The target is Darcynin 1 from Fulvivirga marina: MTYSILVLYRATNYWLALSREERGRFFETEIAPIIQKCDERLSIRLFDSEAFHAKTSDFMLVECQNLQDYYYFMEYLRDTELFSKPYIELNDVIIGVENGFQRFEEEEFNKE

The starting binder is a nanobody, numbered sequentially along its chain: EVQLVESGGGLVQAGGSLRLSCVASGIILSDRILAWYRQPPGNERDWVATIIRDLAAYADSVKGRFTVSRDNAKNTLYLQMNSLEPEDTATYYCWDQFNRIWGQGTLVTVSS

In silico complex, binder last:
């Protein structure tokens, strides 16, 4: 079963106050290692949304087979300045099941 | 039909430079977490660099010598390799984190 998770967030003034060099160092030392740790279990895409949503500057699409992998990914992120400073604020998290209705129909058709 | 095709490898003397390219088809690179990995002869793949948007992270062994970048108009990821050392000899692969796919690789050989 594939879960698709939309994570909507906004960069804070703490993030915006960083230089490009400081943002790069933060990414390299704190975020990239977490992404690499999760590469085998999660798929991630990032989108700009500043022009299209009043309070959301960006959103992330995460795909995984096991929600625990998503939960651990978020816990790793929560231990960084991304959340503790914070550099981002979450606006919403939306979780869907890919092909959930189709899969349910197939299972009910083949039941018994 | 998602494909990543690396090119630009070859034989170069120590201290020299090469620029590797990874041309993508079937995807748009701008929303992806992209990486370069390398596999030295007889060894496992090692992480080289990751790029998200305008942020980049590098392995300690290549920091200051290698630069990852992309050209969205050409749907191409680049790795500029300067001050090459014999230890940089490897097959270089680009990686799309979302699809978890590799290209075929391009061989770089650095002679002393």
């Amino acid at each position: 079963m594939t879960y698709s998770i939309l994570v909507l967030y906004r960069a804070t003034n703490y993030w915006l106050a960083l230089s490009r060099e400081e943002r790069g160092r933060f990414f390299e030392t704190e975020i990239a290692p977490i992404i690499q740790k999760c590469d085998e279990r999660l798929s991630i895409r990032l989108f700009d949304s500043e022009a299209f949503h009043a309070k959301t500057s960006d959103f992330m699409l995460v795909e995984c087979q096991n929600l625990q992998d998503y939960y651990y990914f978020m816990e790793y992120l929560r231990d960084t300045e991304l959340f503790s400073k914070p550099y981002i604020e979450l606006n919403d998290v939306i979780i869907g099941v890919e092909n959930g209705f189709q899969r349910f129909e197939e299972e009910e058709f083949n039941k018994e | 039909e998602v494909q990543l095709v690396e090119s630009g490898g070859g034989l170069v003397q120590a201290g020299g430079s090469l620029r590797l390219s990874c041309v993508a088809s079937g995807i748009i690179l701008s929303d992806r977490i992209l990486a370069w990995y390398r596999q030295p002869p007889g060894n496992e793949r090692d992480w080289v660099a990751t790029i998200i948007r305008d942020l980049a992270a590098y392995a300690d062994s290549v920091k200051g010598r290698f630069t990852v970048s992309r050209d969205n108009a050409k749907n191409t990821l680049y790795l500029q390799m300067n001050s090459l050392e014999p230890e940089d000899t490897a097959t270089y692969y680009c990686w799309d984190q979302f699809n978890r796919i590799w290209g075929q690789g391009t061989l770089v050989t650095v002679s002393s």

Every structure and every effect on binding described here is a computational prediction, not a measurement.

The first mutant, Q97V in the binder's CDR3, is predicted to diminish binding sharply. Q97 hydrogen-bonds to the target's D39 and to the backbone of its L42 and I44. Valine has no side-chain group for such bonds, and the mutant cannot be placed reliably on the target. The starting design stays as the template, the best design so far, on which each substitution is made.

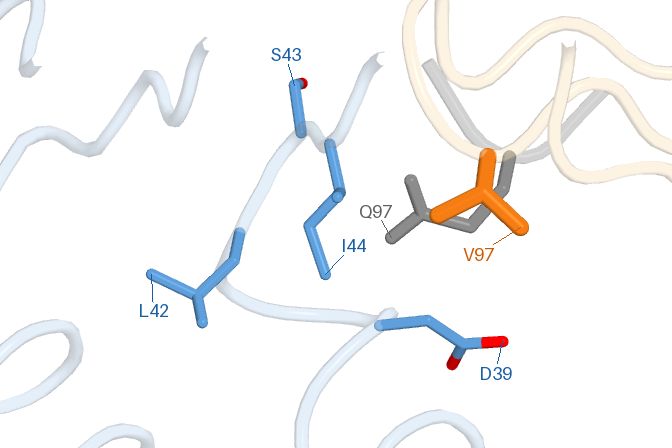
Q97V beside target D39, L42, S43 and I44, with the old side chain gray, the new one orange and target residues blue. Dashes in these pictures mark polar contacts in a single prediction; some don't hold up in repeat predictions, and the text doesn't count them.

Y58R, in CDR2, underperforms in silico. Either residue hydrogen-bonds to target E28 through its own backbone, and arginine forms no salt bridge with that acid. Elsewhere, binder R100 trades a bond to target S43 for one to the E40 backbone. These contacts do not clearly explain the decline.

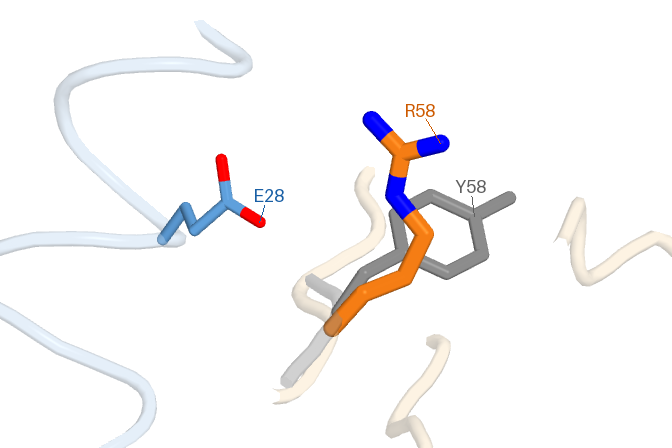
Y58R with target E28.

With L55S, also in CDR2, the nanobody is a much poorer predicted binder. Leucine lies against the target's helical residues W15, R23 and F27, whereas serine reaches only F27. Binder D31 also loses its backbone bond to target L46. A small polar side chain probably leaves too much of this patch uncovered.

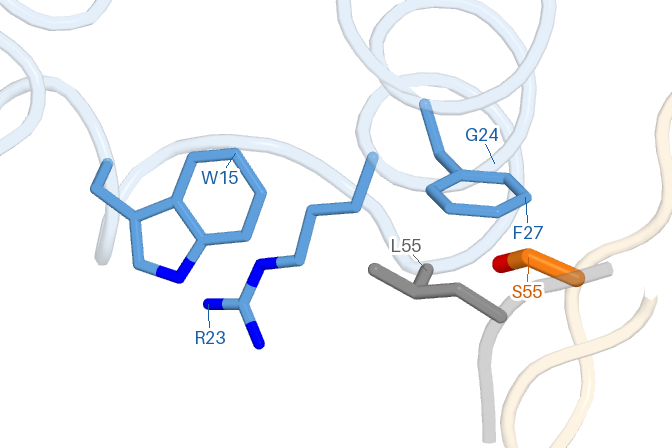
L55S with target W15, R23, G24 and F27.

The CDR2 substitution I52M is predicted to boost binding. Methionine keeps isoleucine's contacts with target F27 and L46, while binder I33 and R53 now also touch L46, and binder R100 gains a bond to the target's L42 backbone. The flexible, unbranched side chain may let its neighbors settle closer to the target. This mutant becomes the template.

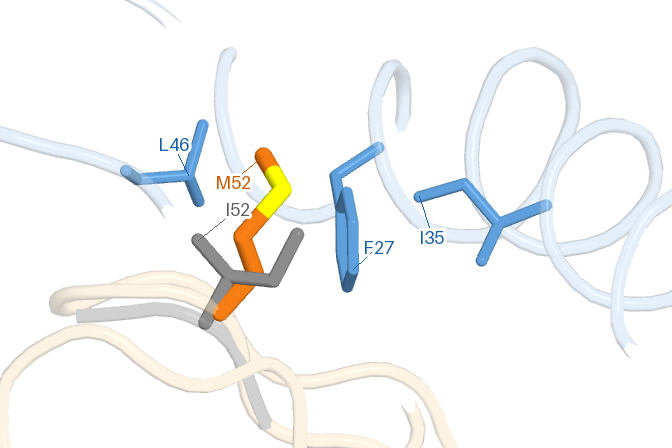
I52M with target F27, I35 and L46.

A57H, in the same loop, is predicted to destabilize the complex severely. Histidine retains alanine's contacts with target F27 and E28 and adds A32. However, binder W47 parts from target Q36, and binder Y58 loses its bond to E28. The ring likely needs more room than this helix face allows.

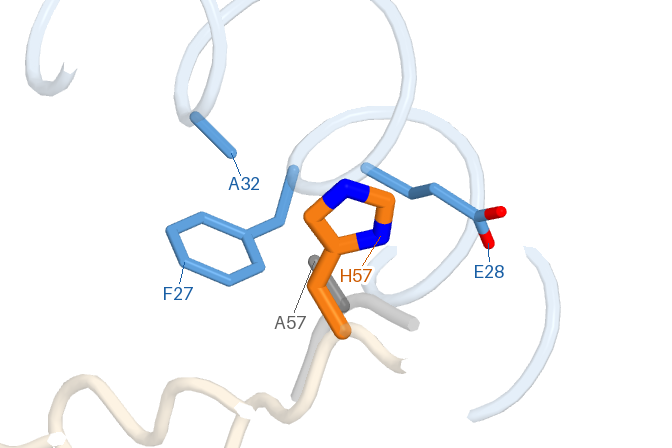
A57H with target F27, E28 and A32.

W95R, in CDR3, leaves predicted binding about the same. Tryptophan only grazes target D39, while arginine forms a salt bridge with it. At the same time, binder Q97 loses its hydrogen bonds to target D39, L42 and I44. The gain and the loss may cancel, and the template keeps W95.

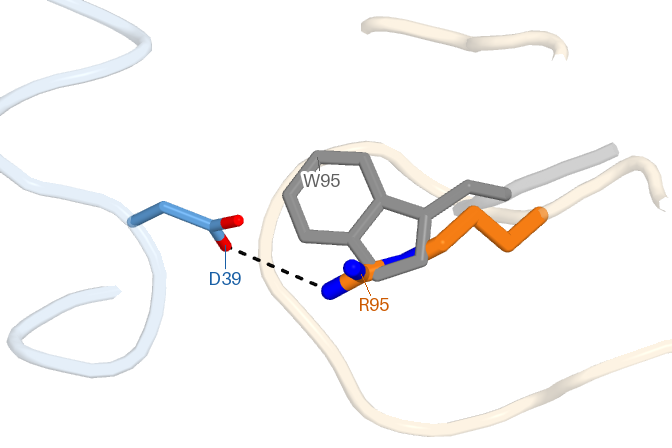
W95R with target D39.

The CDR3 mutant F98V performs much like the template in silico. Phenylalanine spreads over the target's strand residues S43, I44, R45 and E63, and its backbone hydrogen-bonds to S43. Valine touches only R45. Binder Q97 and R100 gain contacts nearby, but it is unclear why so large a loss is tolerated. F98 is retained.

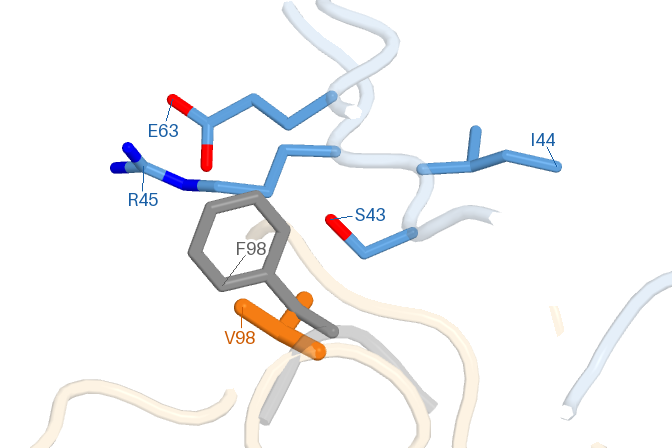
F98V with target S43, I44, R45 and E63.

L55Y makes the nanobody less likely to bind, by the model. Tyrosine covers target W15, R23 and F27, as leucine does, and also reaches G24, but binder R100 loses its bonds to target L42 and S43. Taken with the serine result, this suggests that the site suits a medium hydrophobic residue, with extra bulk perhaps shifting the binder.

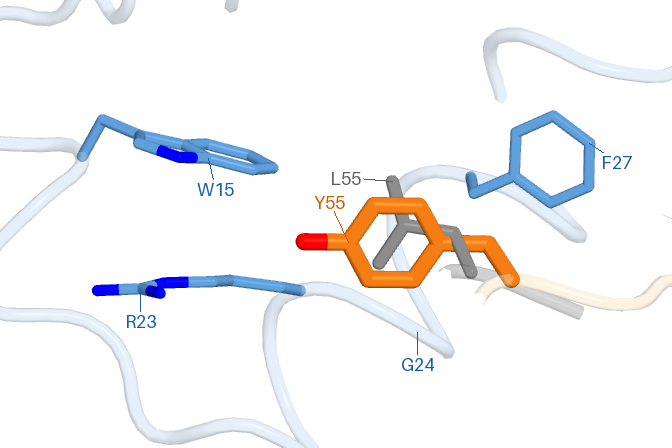
L55Y with target W15, R23, G24 and F27.

In CDR1, I33R is predicted to diminish binding drastically. Isoleucine nestles among target I35, I44 and L46, a hydrophobic cluster where helix meets strand. Burying a long, charged side chain there is probably costly, and no dependable bound arrangement emerges.

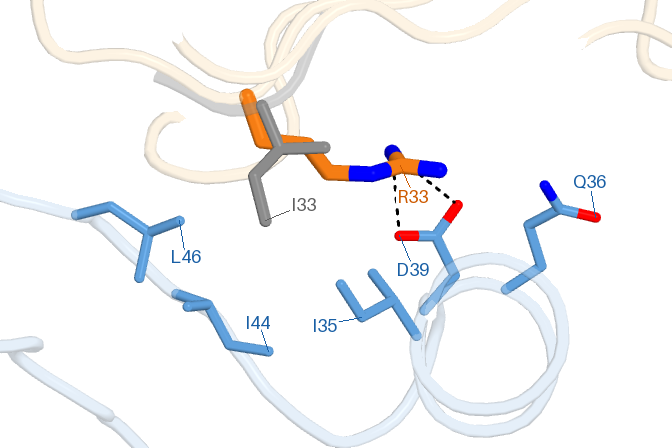
I33R with target I35, Q36, D39, I44 and L46.

F98M yields a far poorer predicted binder. Methionine keeps the backbone bond to target S43 and the contacts with I44 and R45, but misses E63. In CDR1, binder D31 loses its close fit against target R45 and its backbone bond to L46. Since valine is tolerated with fewer contacts, this indirect disturbance may matter more than lost local surface.

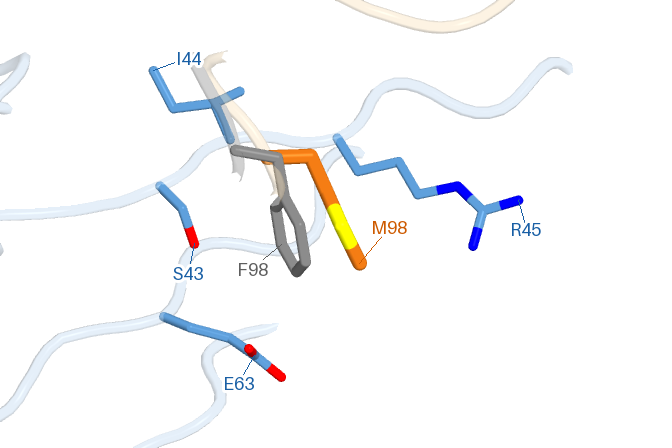
F98M with target S43, I44, R45 and E63.

F98H also underperforms in silico, though less severely. Histidine touches target S43 and R45, but gives up I44, E63 and the backbone bond to S43. Binder R100 loses its bonds to target L42 and S43 too. The smaller, more polar ring may seat CDR3 less well.

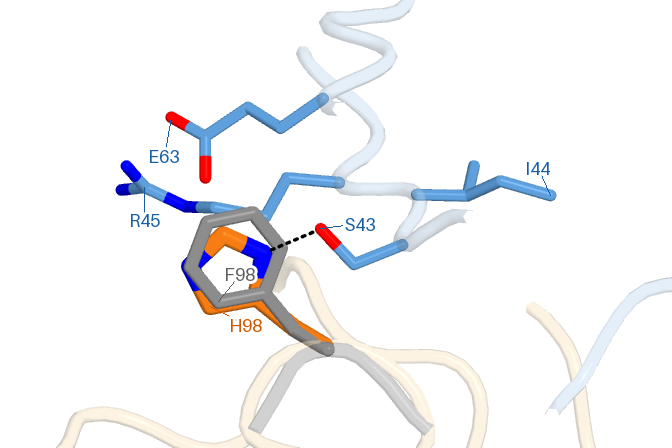
F98H with target S43, I44, R45 and E63.

By the model, I33N is far less likely to bind, and its position on the target is uncertain. Asparagine is close to isoleucine in size, but its amide would find few hydrogen-bond partners among the side chains of target I35, I44 and L46. Polarity without charge seems enough to spoil this site.

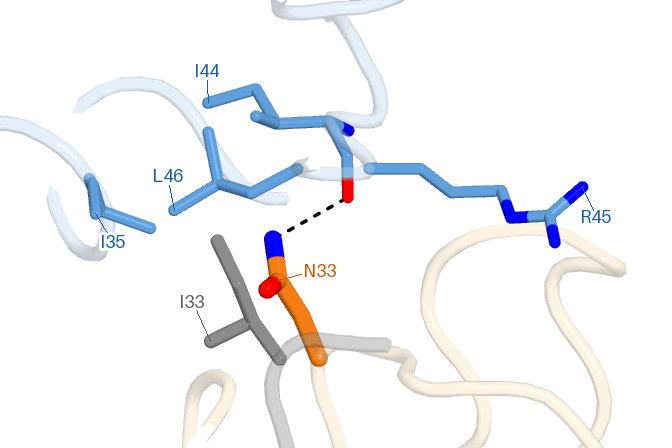
I33N with target I35, I44, R45 and L46.

F98L is predicted to destabilize the complex greatly. Leucine keeps the backbone bond to target S43 but rests only against R45. As with methionine, binder D31 loses its fit against target R45 and its bond to L46, both of which survive with valine and histidine. Hydrophobicity alone evidently does not decide the outcome at position 98.

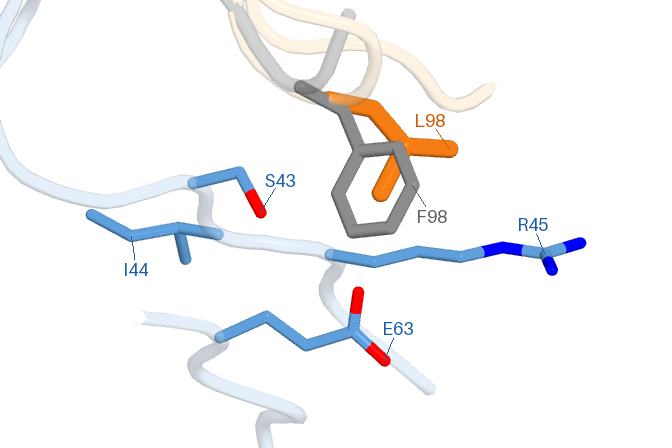
F98L with target S43, I44, R45 and E63.

The I33T mutant underperforms by a wide margin in silico, with no trustworthy model of the complex. Threonine shares isoleucine's branching but is shorter and carries a hydroxyl. Together with arginine and asparagine, it suggests that target I35, I44 and L46 need a fully nonpolar partner.

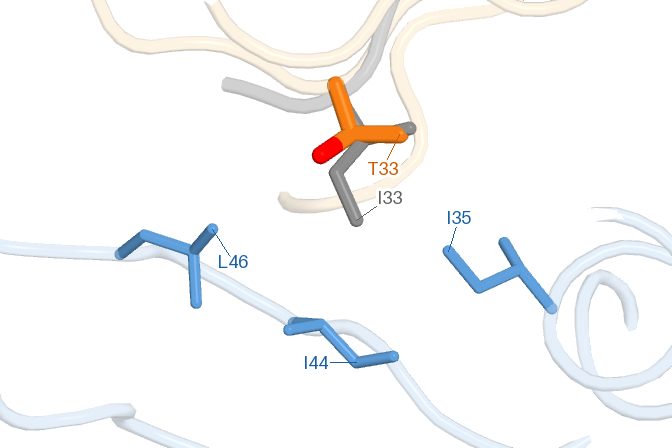
I33T with target I35, I44 and L46.

R100N, in CDR3, is predicted to diminish binding. Arginine lies against target E40 and hydrogen-bonds to S43 and the L42 backbone. Asparagine makes no lasting contact, probably because it is too short, and binder Q97 loses its bond to target D39.

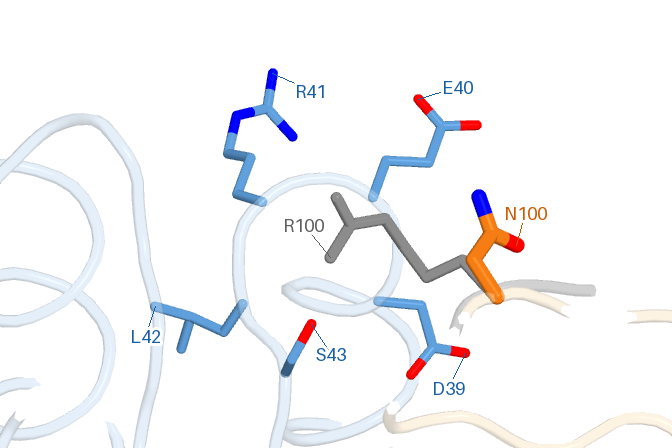
R100N with target D39, E40, R41, L42 and S43.

D31E, in CDR1, gives a poorer predicted binder. Aspartate forms a salt bridge with target R45, lies against F47 and makes a backbone-to-backbone bond with L46. Glutamate has the same charge yet only brushes L46. The extra methylene apparently upsets a geometry that depends on the shorter acid.

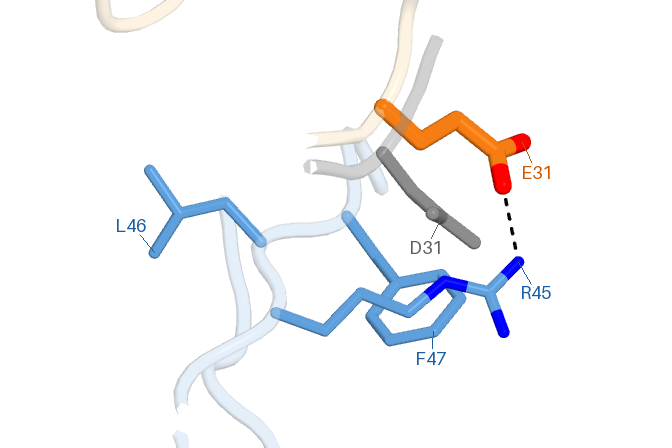
D31E with target R45, L46 and F47.

R100K outperforms the template in silico. Lysine gives up arginine's contacts with target E40 and S43, keeps the bond to the L42 backbone and adds one to the D39 backbone. Unlike asparagine it is long and positive, and its compact amino group may suit the backbone carbonyls here better than arginine's broad tip. The substitution is carried forward.

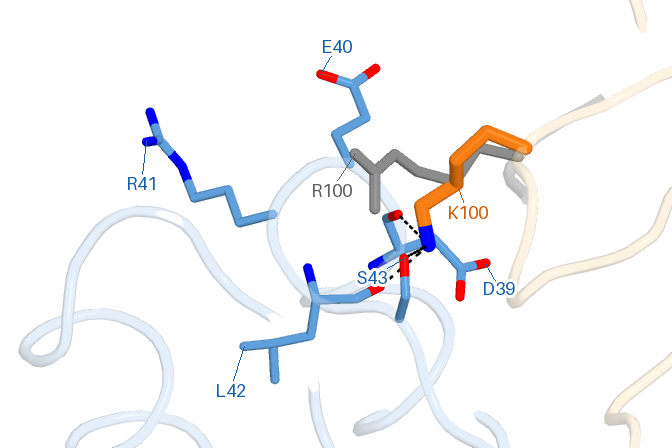
R100K with target D39, E40, R41, L42 and S43.

The best design overall combines I52M and R100K and is a better predicted binder than the starting nanobody, with a confidently modelled interface: EVQLVESGGGLVQAGGSLRLSCVASGIILSDRILAWYRQPPGNERDWVATIMRDLAAYADSVKGRFTVSRDNAKNTLYLQMNSLEPEDTATYYCWDQFNKIWGQGTLVTVSS

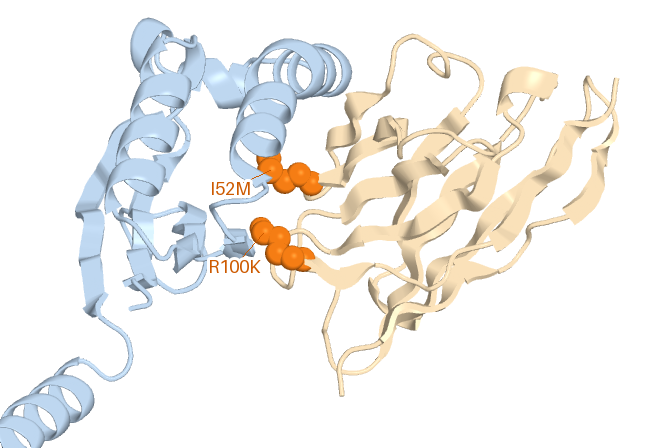
The final complex, with the target pale blue, the binder pale orange and the side chains at positions 52 and 100 as orange spheres.

The predictions favor a binder that covers this target's hydrophobic surface with closely fitted side chains. Target I35, I44 and L46 call for a nonpolar residue such as isoleucine at binder position 33. Target F27 and L46 favor methionine at 52, and the W15, R23 and F27 patch favors leucine at 55. Position 57, facing the target helix, is best kept small.

Along the target's strand and the turn leading into it, the predictions favor precise polar partners: aspartate at binder position 31 for R45 and the L46 backbone, glutamine at 97 for D39 and the L42 and I44 backbone, and lysine at 100 for the D39 and L42 backbone. Position 98 accepts phenylalanine or valine. Salt bridges from binder R53 to target D48 and D58, binder D54 to target R20, and binder K63 to target E28 complete the modelled interface, though these binder positions are untested.

The changes to avoid, by these predictions, are polar residues at binder position 33, added bulk at 55 or 57, shorter side chains at 55, 97 or 100, a longer acid at 31, arginine at 58, and methionine, leucine or histidine at 98. A new contact is unlikely to help if it displaces hydrogen bonds that the interface already has.